# Reading a minibinder's interface with SCO1/SenC

We begin on the surface of the electron transport protein SCO1/SenC, from Gammaproteobacteria. Our binder covers a largely hydrophobic helix near the start of the chain, a stretch carrying aspartates and a histidine, and a later helix that runs into a positively charged loop.

Here is the target: MKQWLQISSVILMLALSGQAYAEDGKASLPDDSIYHLNSEWVTQDEQTINIQSLSGKQQVVSLIYTHCMHTCPTIVATMQNIEKKLPQDVLDNTEFVLISLTPASDTAKVLKEFAEKRKLNPERWTLLTGDKQDVRSLAMALNIRYKKSEDNEVAHSNVFTLLDEQGRIVFQEVGDINKVDETVAKIVSR

And here is the starting minibinder, 90 residues long: MGRLRLIPRFLSNALPYLFDIYLDDDDEETRYDLAIRPRRVRGPDGRERTRYLVELYRYDGELVFESELVESVEEAIEVAIAAFRRLRRQ

The two are predicted to dock like this:
């Protein structure tokens, strides 16, 4: 009996949400935009932003944590090589976003130190921390899986995502330094 | 005895529906993330229809259950609850 009431309540909420969502879509984000998550994040400069503020430029996005010794250096290096090889007119419309998988330990100050140590260009790179639930929701919406290992390392897909100017997923790729030229060509030819 | 909670976190027509699923007296380690993913599939009559994939993730992000495609959101919720209860008994 209580299961039936919960199922009926969820179905009603889904119907109501569909109506509200449709009403917002006319002059706003496409239905398949990740930015509909409407989550708030804190930057490495301690500023609170809504994920929708990333609209207007394409975004090269990866989920990382700053204590990663194995996969994160590879994905960040791959993204830095993409940045270096993009033609200037494409680069002017491109930003790079790193989002912490471990927000309890990756504070804004920790993210700032990480960005400075890696010499990430602050004009094009944004590092985000947020609520643990928002991180899980974003990872699930991007279809990115991660798992905490026995050694307190986070196992995750070594994947970055290209979002278009409206937050739609254009493609996702495994970070591979040997494929940067192919990736740059894909970005340029959009 | 803990009561089943199915709490919507994000509802969309084009992105996965996201829920928390847990018993209200559980600690955090026994909670799961539920995704119901719409999929467009081509039927035997050549028409496309929306079907649904059910996924349960442990709190640490590991995928621990993935359904066959089901025909409705109602069926997806029923499949999710059944799978959650099986996982809880392990």
């Amino acid at each position: 009996m209580k299961q039936w009431l919960q199922i009926s309540s969820v179905i009603l909420m889904l119907a109501l949400s569909g109506q509200a969502y449709a009403e917002d879509g006319k002059a706003s984000l496409p239905d398949d935009s990740i930015y509909h998550l409407n989550s708030e994040w804190v930057t490495q400069d301690e500023q609170t932003i809504n994920i929708q503020s990333l609209s207007g430029k394409q975004q090269v996005v990866s989920l990382i944590y700053t204590h990663c010794m194995h996969t994160c250096p590879t994905i960040v290096a791959t993204m830095q090589n993409i940045e270096k090889k993009l033609p200037q007119d494409v680069l002017d419309n491109t930003e790079f976003v790193l989002i912490s998988l471990t927000p309890a330990s990756d504070t804004a100050k920790v993210l700032k130190e990480f960005a400075e140590k890696r010499k990430l260009n602050p004009e094009r790179w944004t590092l985000l921390t947020g609520d643990k639930q928002d991180v899980r929701s974003l990872a699930m919406a991007l279809n990115i899986r991660y798992k905490k290992s026995e050694d307190n390392e986070v196992a995750h897909s070594n994947v970055f995502t290209l979002l278009d100017e409206q937050g739609r997923i254009v493609f996702q790729e495994v970070g591979d330094i040997n494929k940067v030229d192919e990736t740059v060509a894909k970005i340029v030819s959009r | 005895m803990g009561r089943l909670r199915l709490i919507p976190r994000f509802l969309s027509n084009a992105l996965p529906y996201l829920f928390d699923i847990y018993l209200d007296d559980d600690d955090e380690e026994t909670r799961y993330d539920l995704a119901i993913r719409p999929r467009r599939v081509r039927g035997p009559d050549g028409r496309e229809r929306t079907r649904y994939l059910v996924e349960l993730y442990r709190y640490d992000g590991e995928l621990v259950f993935e359904s066959e495609l089901v025909e409705s959101v109602e069926e997806a919720i029923e499949v999710a609850i059944a799978a959650f209860r099986r996982l809880r008994r392990q």

Every structure and binding change we discuss is a computer prediction, with no experimental observation behind it. Each trial makes one or more replacements in the baseline, our best design so far, and only an improvement is carried forward.

## The first strand and the target's later helix and loop

In trial 1, predicted binding with F10W worsens sharply. F10, on the binder's first strand, packs against target H36 and L37. With tryptophan there, no reliable complex emerges, so we have no new contacts to inspect. The larger ring may simply need more room than this site offers.

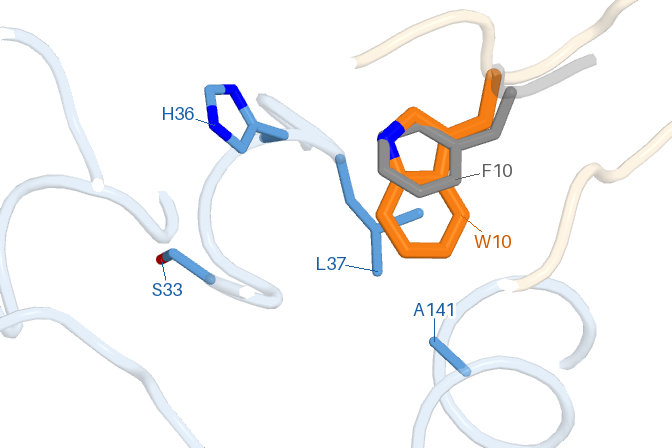
F10W beside target S33, H36, L37 and A141, with the old side chain in gray, the new one in orange and target residues in blue. Only one of the repeated predictions is pictured each time, with dashes for its possible hydrogen bonds; the text counts only contacts that most of the models share.

Trial 2 applies D60E to the baseline, and the model says it disfavors binding. Binder loop residue D60 only grazes target Y146, K147 and K148. The longer glutamate forms a salt bridge with K148, which sounds attractive, so the contacts don't explain the decline.

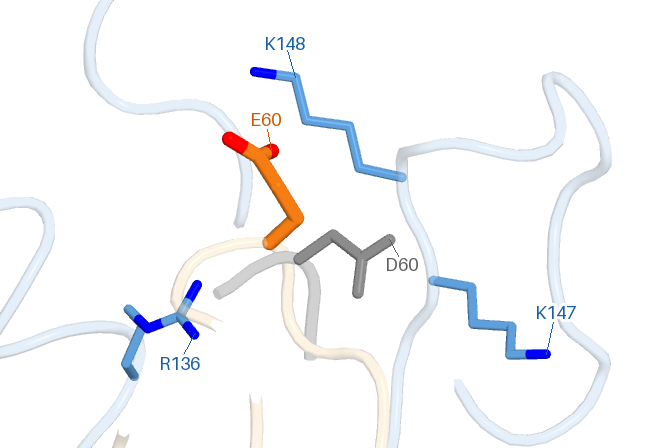
D60E with target R136, K147 and K148.

In trial 3, R9E is predicted to be highly detrimental to binding the target. R9, on the binder's first strand, lies against target Q133 and hydrogen-bonds to S137, close to the like charge of R136. Reversing the charge might seem helpful, yet the variant finds no dependable placement. Arginine's reach and hydrogen bonding may outweigh that repulsion.

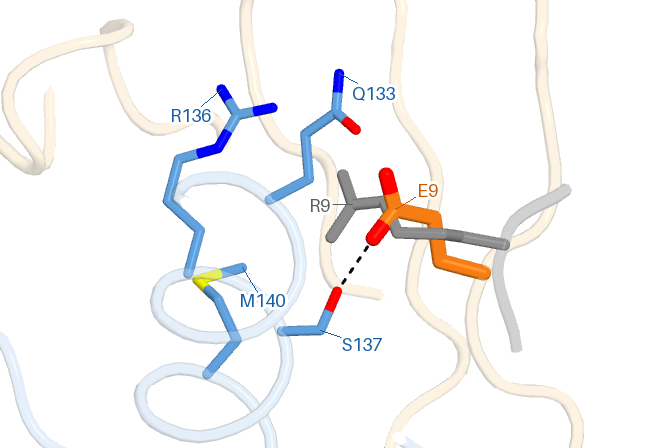
R9E with target Q133, R136, S137 and M140.

When trial 4 introduces D33W into the baseline, predicted binding declines steeply. D33, on the binder's third strand, rests against target R136 and M140 and makes a salt bridge with the arginine. The tryptophan variant yields no trustworthy complex, perhaps because so much bulk cannot fit where a short side chain sits.

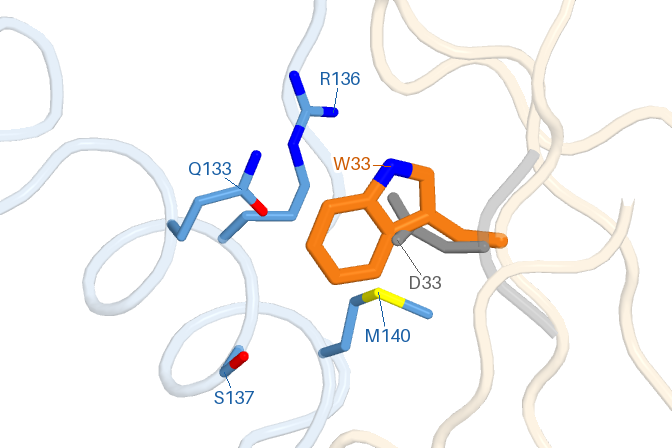
D33W with target Q133, R136, S137 and M140.

When D60F is modelled in trial 5, the complex is destabilized. The aspartate's faint contacts with target Y146, K147 and K148 give way to equally faint ones with R136 and Y146. Elsewhere, binder L11 picks up target M13. We have apparently removed a negative charge from a positive neighborhood without finding the ring a snug home.

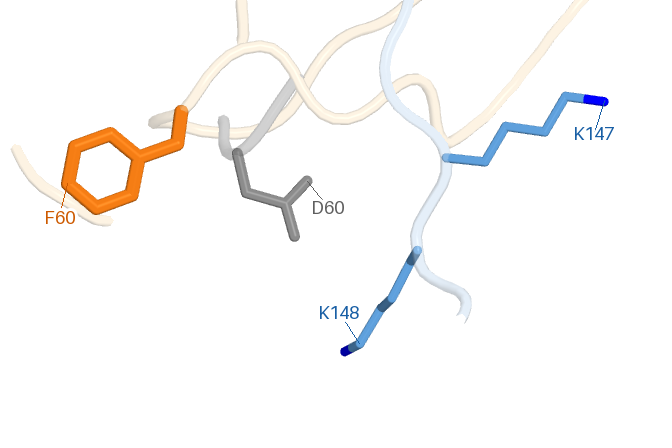
D60F with target K147 and K148.

Trial 6 combines R5A, R9Q and D20L, and the variant is predicted to reduce affinity. Binder position 5, on the first strand, only brushes target Q6 before and after. The glutamine at 9 loses arginine's packing on target Q133 and its hydrogen bond to S137, while leucine at 20, on the second strand, cannot keep aspartate's hydrogen bond to Q133. Losing these polar links is a plausible cause, but we cannot divide the blame.

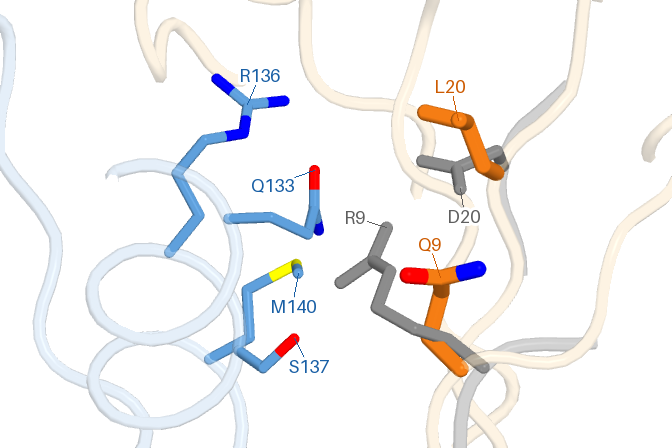
R9Q and D20L with target Q133, R136, S137 and M140.

## The second strand and the target's acidic loop

In trial 7, computed binding with L15P worsens greatly. L15, on the binder's second strand, lies against target D32 and I34, and with proline the model cannot place the binder convincingly. Proline gives up both leucine's reach and a backbone hydrogen-bond donor, and either could matter here.

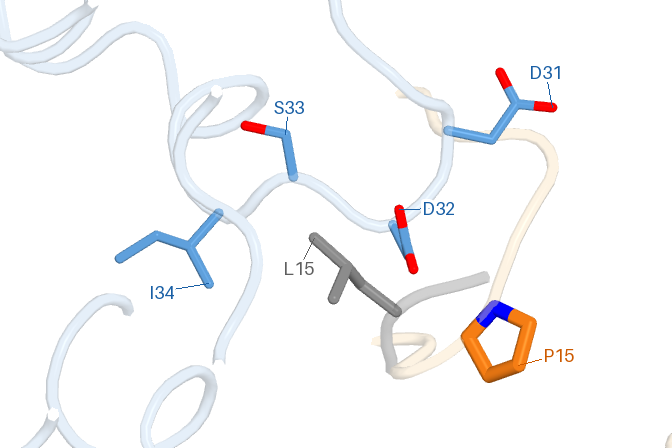
L15P with target D31, D32, S33 and I34.

Applied to the baseline in trial 8, L15I strongly disfavors binding in the model. Again, no credible complex takes the place of the one with leucine against target D32 and I34. Isoleucine is just as large and similarly hydrophobic, but branches nearer the backbone, so this site seems to care about shape.

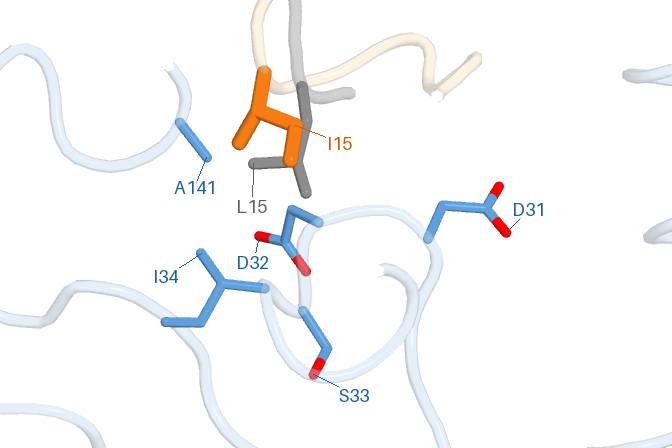
L15I with target D31, D32, S33, I34 and A141.

## Across the sheet and the binder's helix

In trial 9, P8Q, R37K and R85F together are predicted to be very detrimental to binding. On the binder's first strand, P8 packs against target M13. On its third, R37 hydrogen-bonds to the backbone of target M140, and on its helix, R85 hydrogen-bonds to target Q3. The variant has no reliable bound arrangement, and we cannot tell which replacement is responsible.

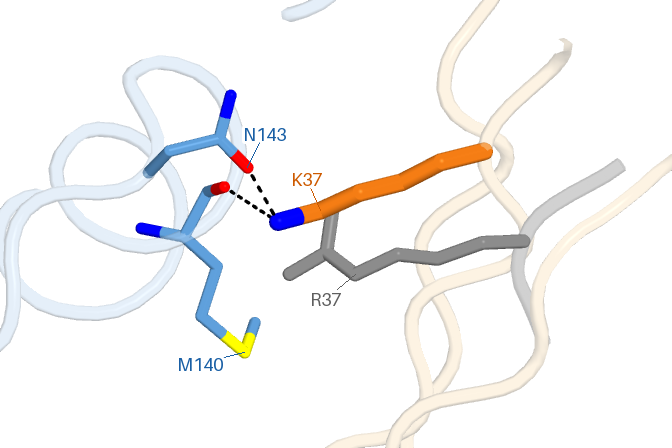
R37K with target M140 and N143.

When trial 10 introduces F10L, P16V and R85L, predicted binding improves greatly. Leucine at binder position 10 keeps the packing on target H36 and L37 with less bulk. On the second strand, P16 only skims target M140 and A141, whereas valine, a residue well suited to strands, settles against A141. Leucine at 85 gives up the hydrogen bond to target Q3.

Nearby, binder R37 gains a hydrogen bond to target N143, and binder R9 switches its hydrogen bond from target S137 to Q133. Like-charge encounters also disappear, between binder R3 and target K2 and between binder R9 and target R136. The sheet may now sit better, though no single replacement can take the credit. All three enter the baseline.

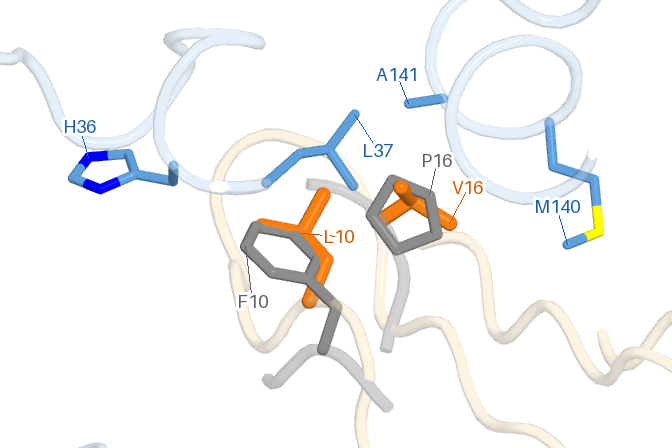
F10L and P16V with target H36, L37, M140 and A141.

When L6N is modelled in trial 11, the complex is severely destabilized. L6, on the binder's first strand, packs against V10 of the target's early helix. The asparagine variant has no convincing placement, plausibly because a polar amide is a poor partner for valine.

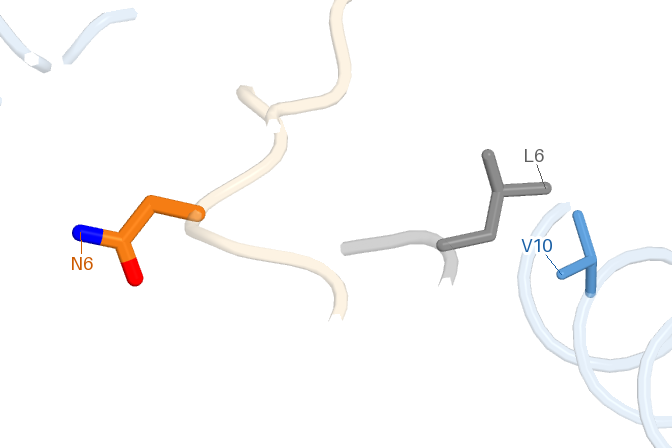
L6N beside target V10, with the variant laid onto the earlier design's pose.

In trial 12, R37Q is expected to reduce affinity. Glutamine keeps the hydrogen bond to the backbone of target M140 but loses the one to N143, and binder Y59 slips off target R136. New contacts elsewhere, including a salt bridge from binder E66 to target R145, do not compensate. Arginine's long, branched tip may be what lets it bridge M140 and N143.

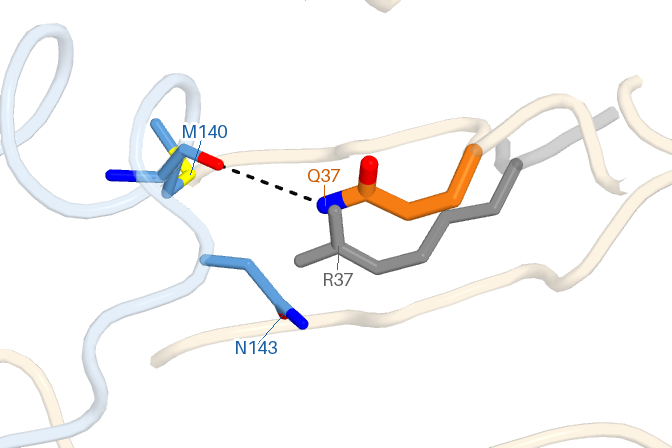
R37Q with target M140 and N143.

In trial 13, predicted binding with L85I holds. The leucine on the binder's helix hardly reaches target Q3, and isoleucine makes no lasting target contact. A few contacts appear elsewhere, such as binder L11 against target L14, without a net gain. This position looks peripheral, and the baseline keeps leucine.

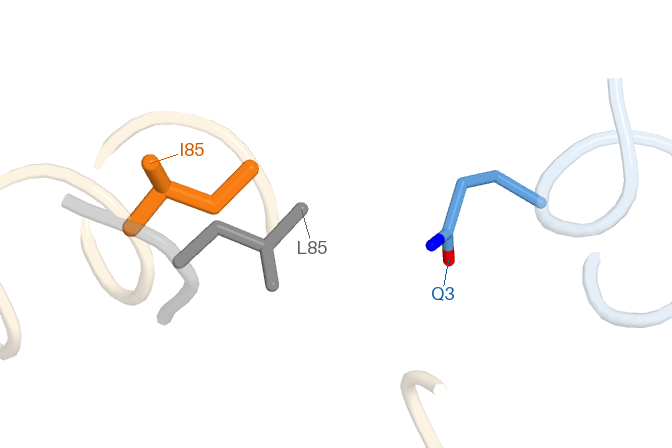
L85I with target Q3.

## Around the target's arginines and early helix

Applied to the baseline in trial 14, D33I heavily disfavors computed binding. Isoleucine still lies against target R136, but the salt bridge and the packing on target M140 are both gone. Binder Y57 gains contact with target R145, to little avail. The lost charge, the altered shape or both could be responsible.

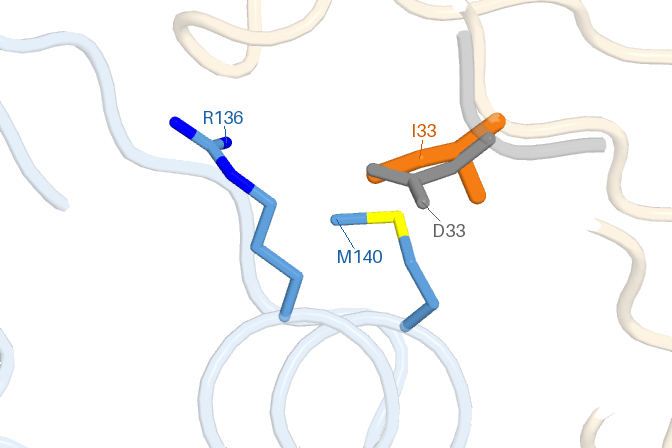
D33I with target R136 and M140.

In trial 15, D33P is predicted to be neutral for binding. Proline also gives up the salt bridge, yet stays against both target R136 and M140. Binder Y59 rearranges, gaining a backbone hydrogen bond with R136, while binder E62 loses its salt bridge to target K147. So charge at 33 appears dispensable, and a compact fit better explains the replacements tried here. We keep aspartate.

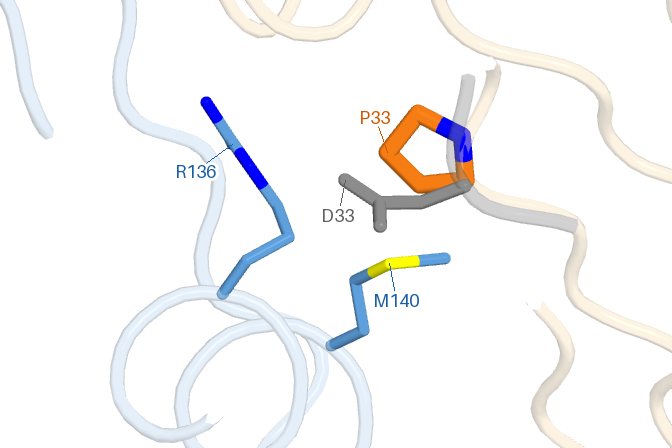
D33P with target R136 and M140.

When trial 16 introduces V73Y, modelled binding holds steady. V73, on the binder's helix, packs against target L14, while tyrosine makes no persistent contact with the target. That bit of packing seems to contribute little, and the baseline is unchanged.

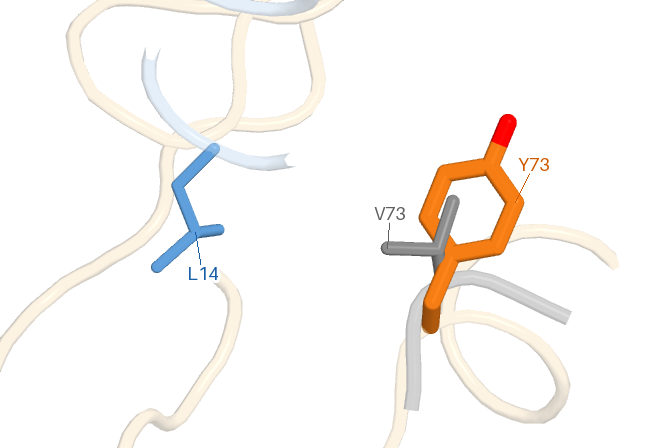
V73Y with target L14.

When L63F is modelled in trial 17, the complex is stabilized. In the baseline, this binder loop leucine scarcely reaches target R145, whereas phenylalanine packs against it. A flat aromatic ring suits arginine's long chain and planar, charged tip, which probably explains the gain. F63 joins the baseline.

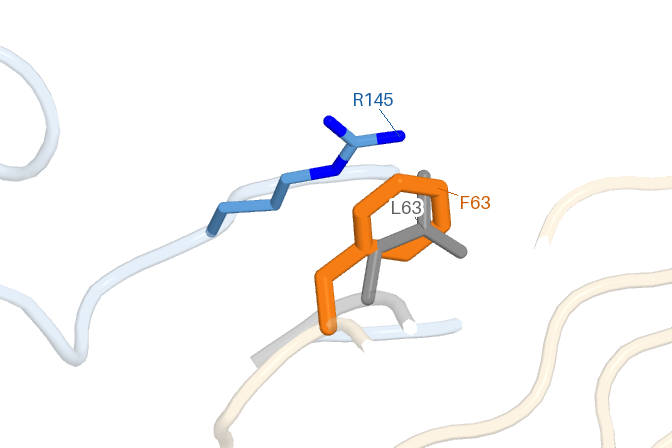
L63F with target R145.

Trial 18 revisits D60F on this baseline, where it is predicted to lower affinity. Binder D60 now makes a salt bridge with target K147, and phenylalanine trades that for packing on K148. Binder Y59 shifts its hydrogen bond from target R136 to K132, and binder E66 pairs with target R145. As in trial 5, the ring seems a poor exchange for a short acid beside these lysines.

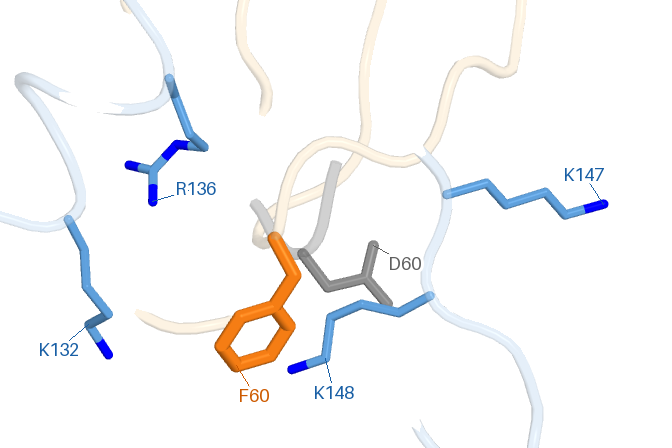
D60F with target K132, R136, K147 and K148.

## What this surface asks of a binder

The best design comes from trial 17 and carries F10L, P16V, R85L and L63F. It is predicted to bind far better than the start, with a confidently modelled interface.

Here is its sequence: MGRLRLIPRLLSNALVYLFDIYLDDDDEETRYDLAIRPRRVRGPDGRERTRYLVELYRYDGEFVFESELVESVEEAIEVAIAAFLRLRRQ

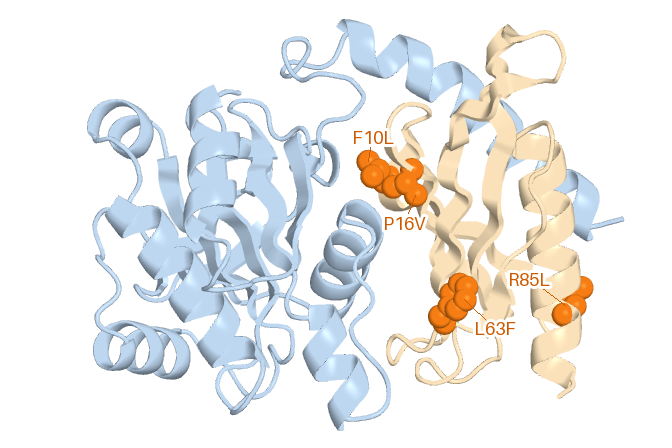
The whole final complex, with the target in pale blue, the binder in pale orange and side chains that differ from the start as orange spheres.

The predictions favor hydrophobic side chains of well-matched shape along the binder's first two strands: L6 against target V10, and L15 against target D32 and I34. L10 against target H36 and L37 and V16 against target A141 belong here too, though their benefit appears only in combination, along with L85.

Along the target's later helix and loop, the model favors binder R9 beside target Q133, and binder R37 reaching target N143 and the M140 backbone. Binder position 33 suits a compact residue, aspartate or proline, against target R136 and M140. The binder's loop does best with aspartate at 60 near target K147 and an aromatic ring at 63 on target R145. Positions 73 and 85 look more forgiving.

The predictions warn against tryptophan at binder position 10 or 33, isoleucine at 15 or 33, proline at 15, asparagine at 6, glutamate at 9, glutamine at 37, and glutamate or phenylalanine at 60. On this surface, fit appears to count for more than simply adding bulk or an opposite charge.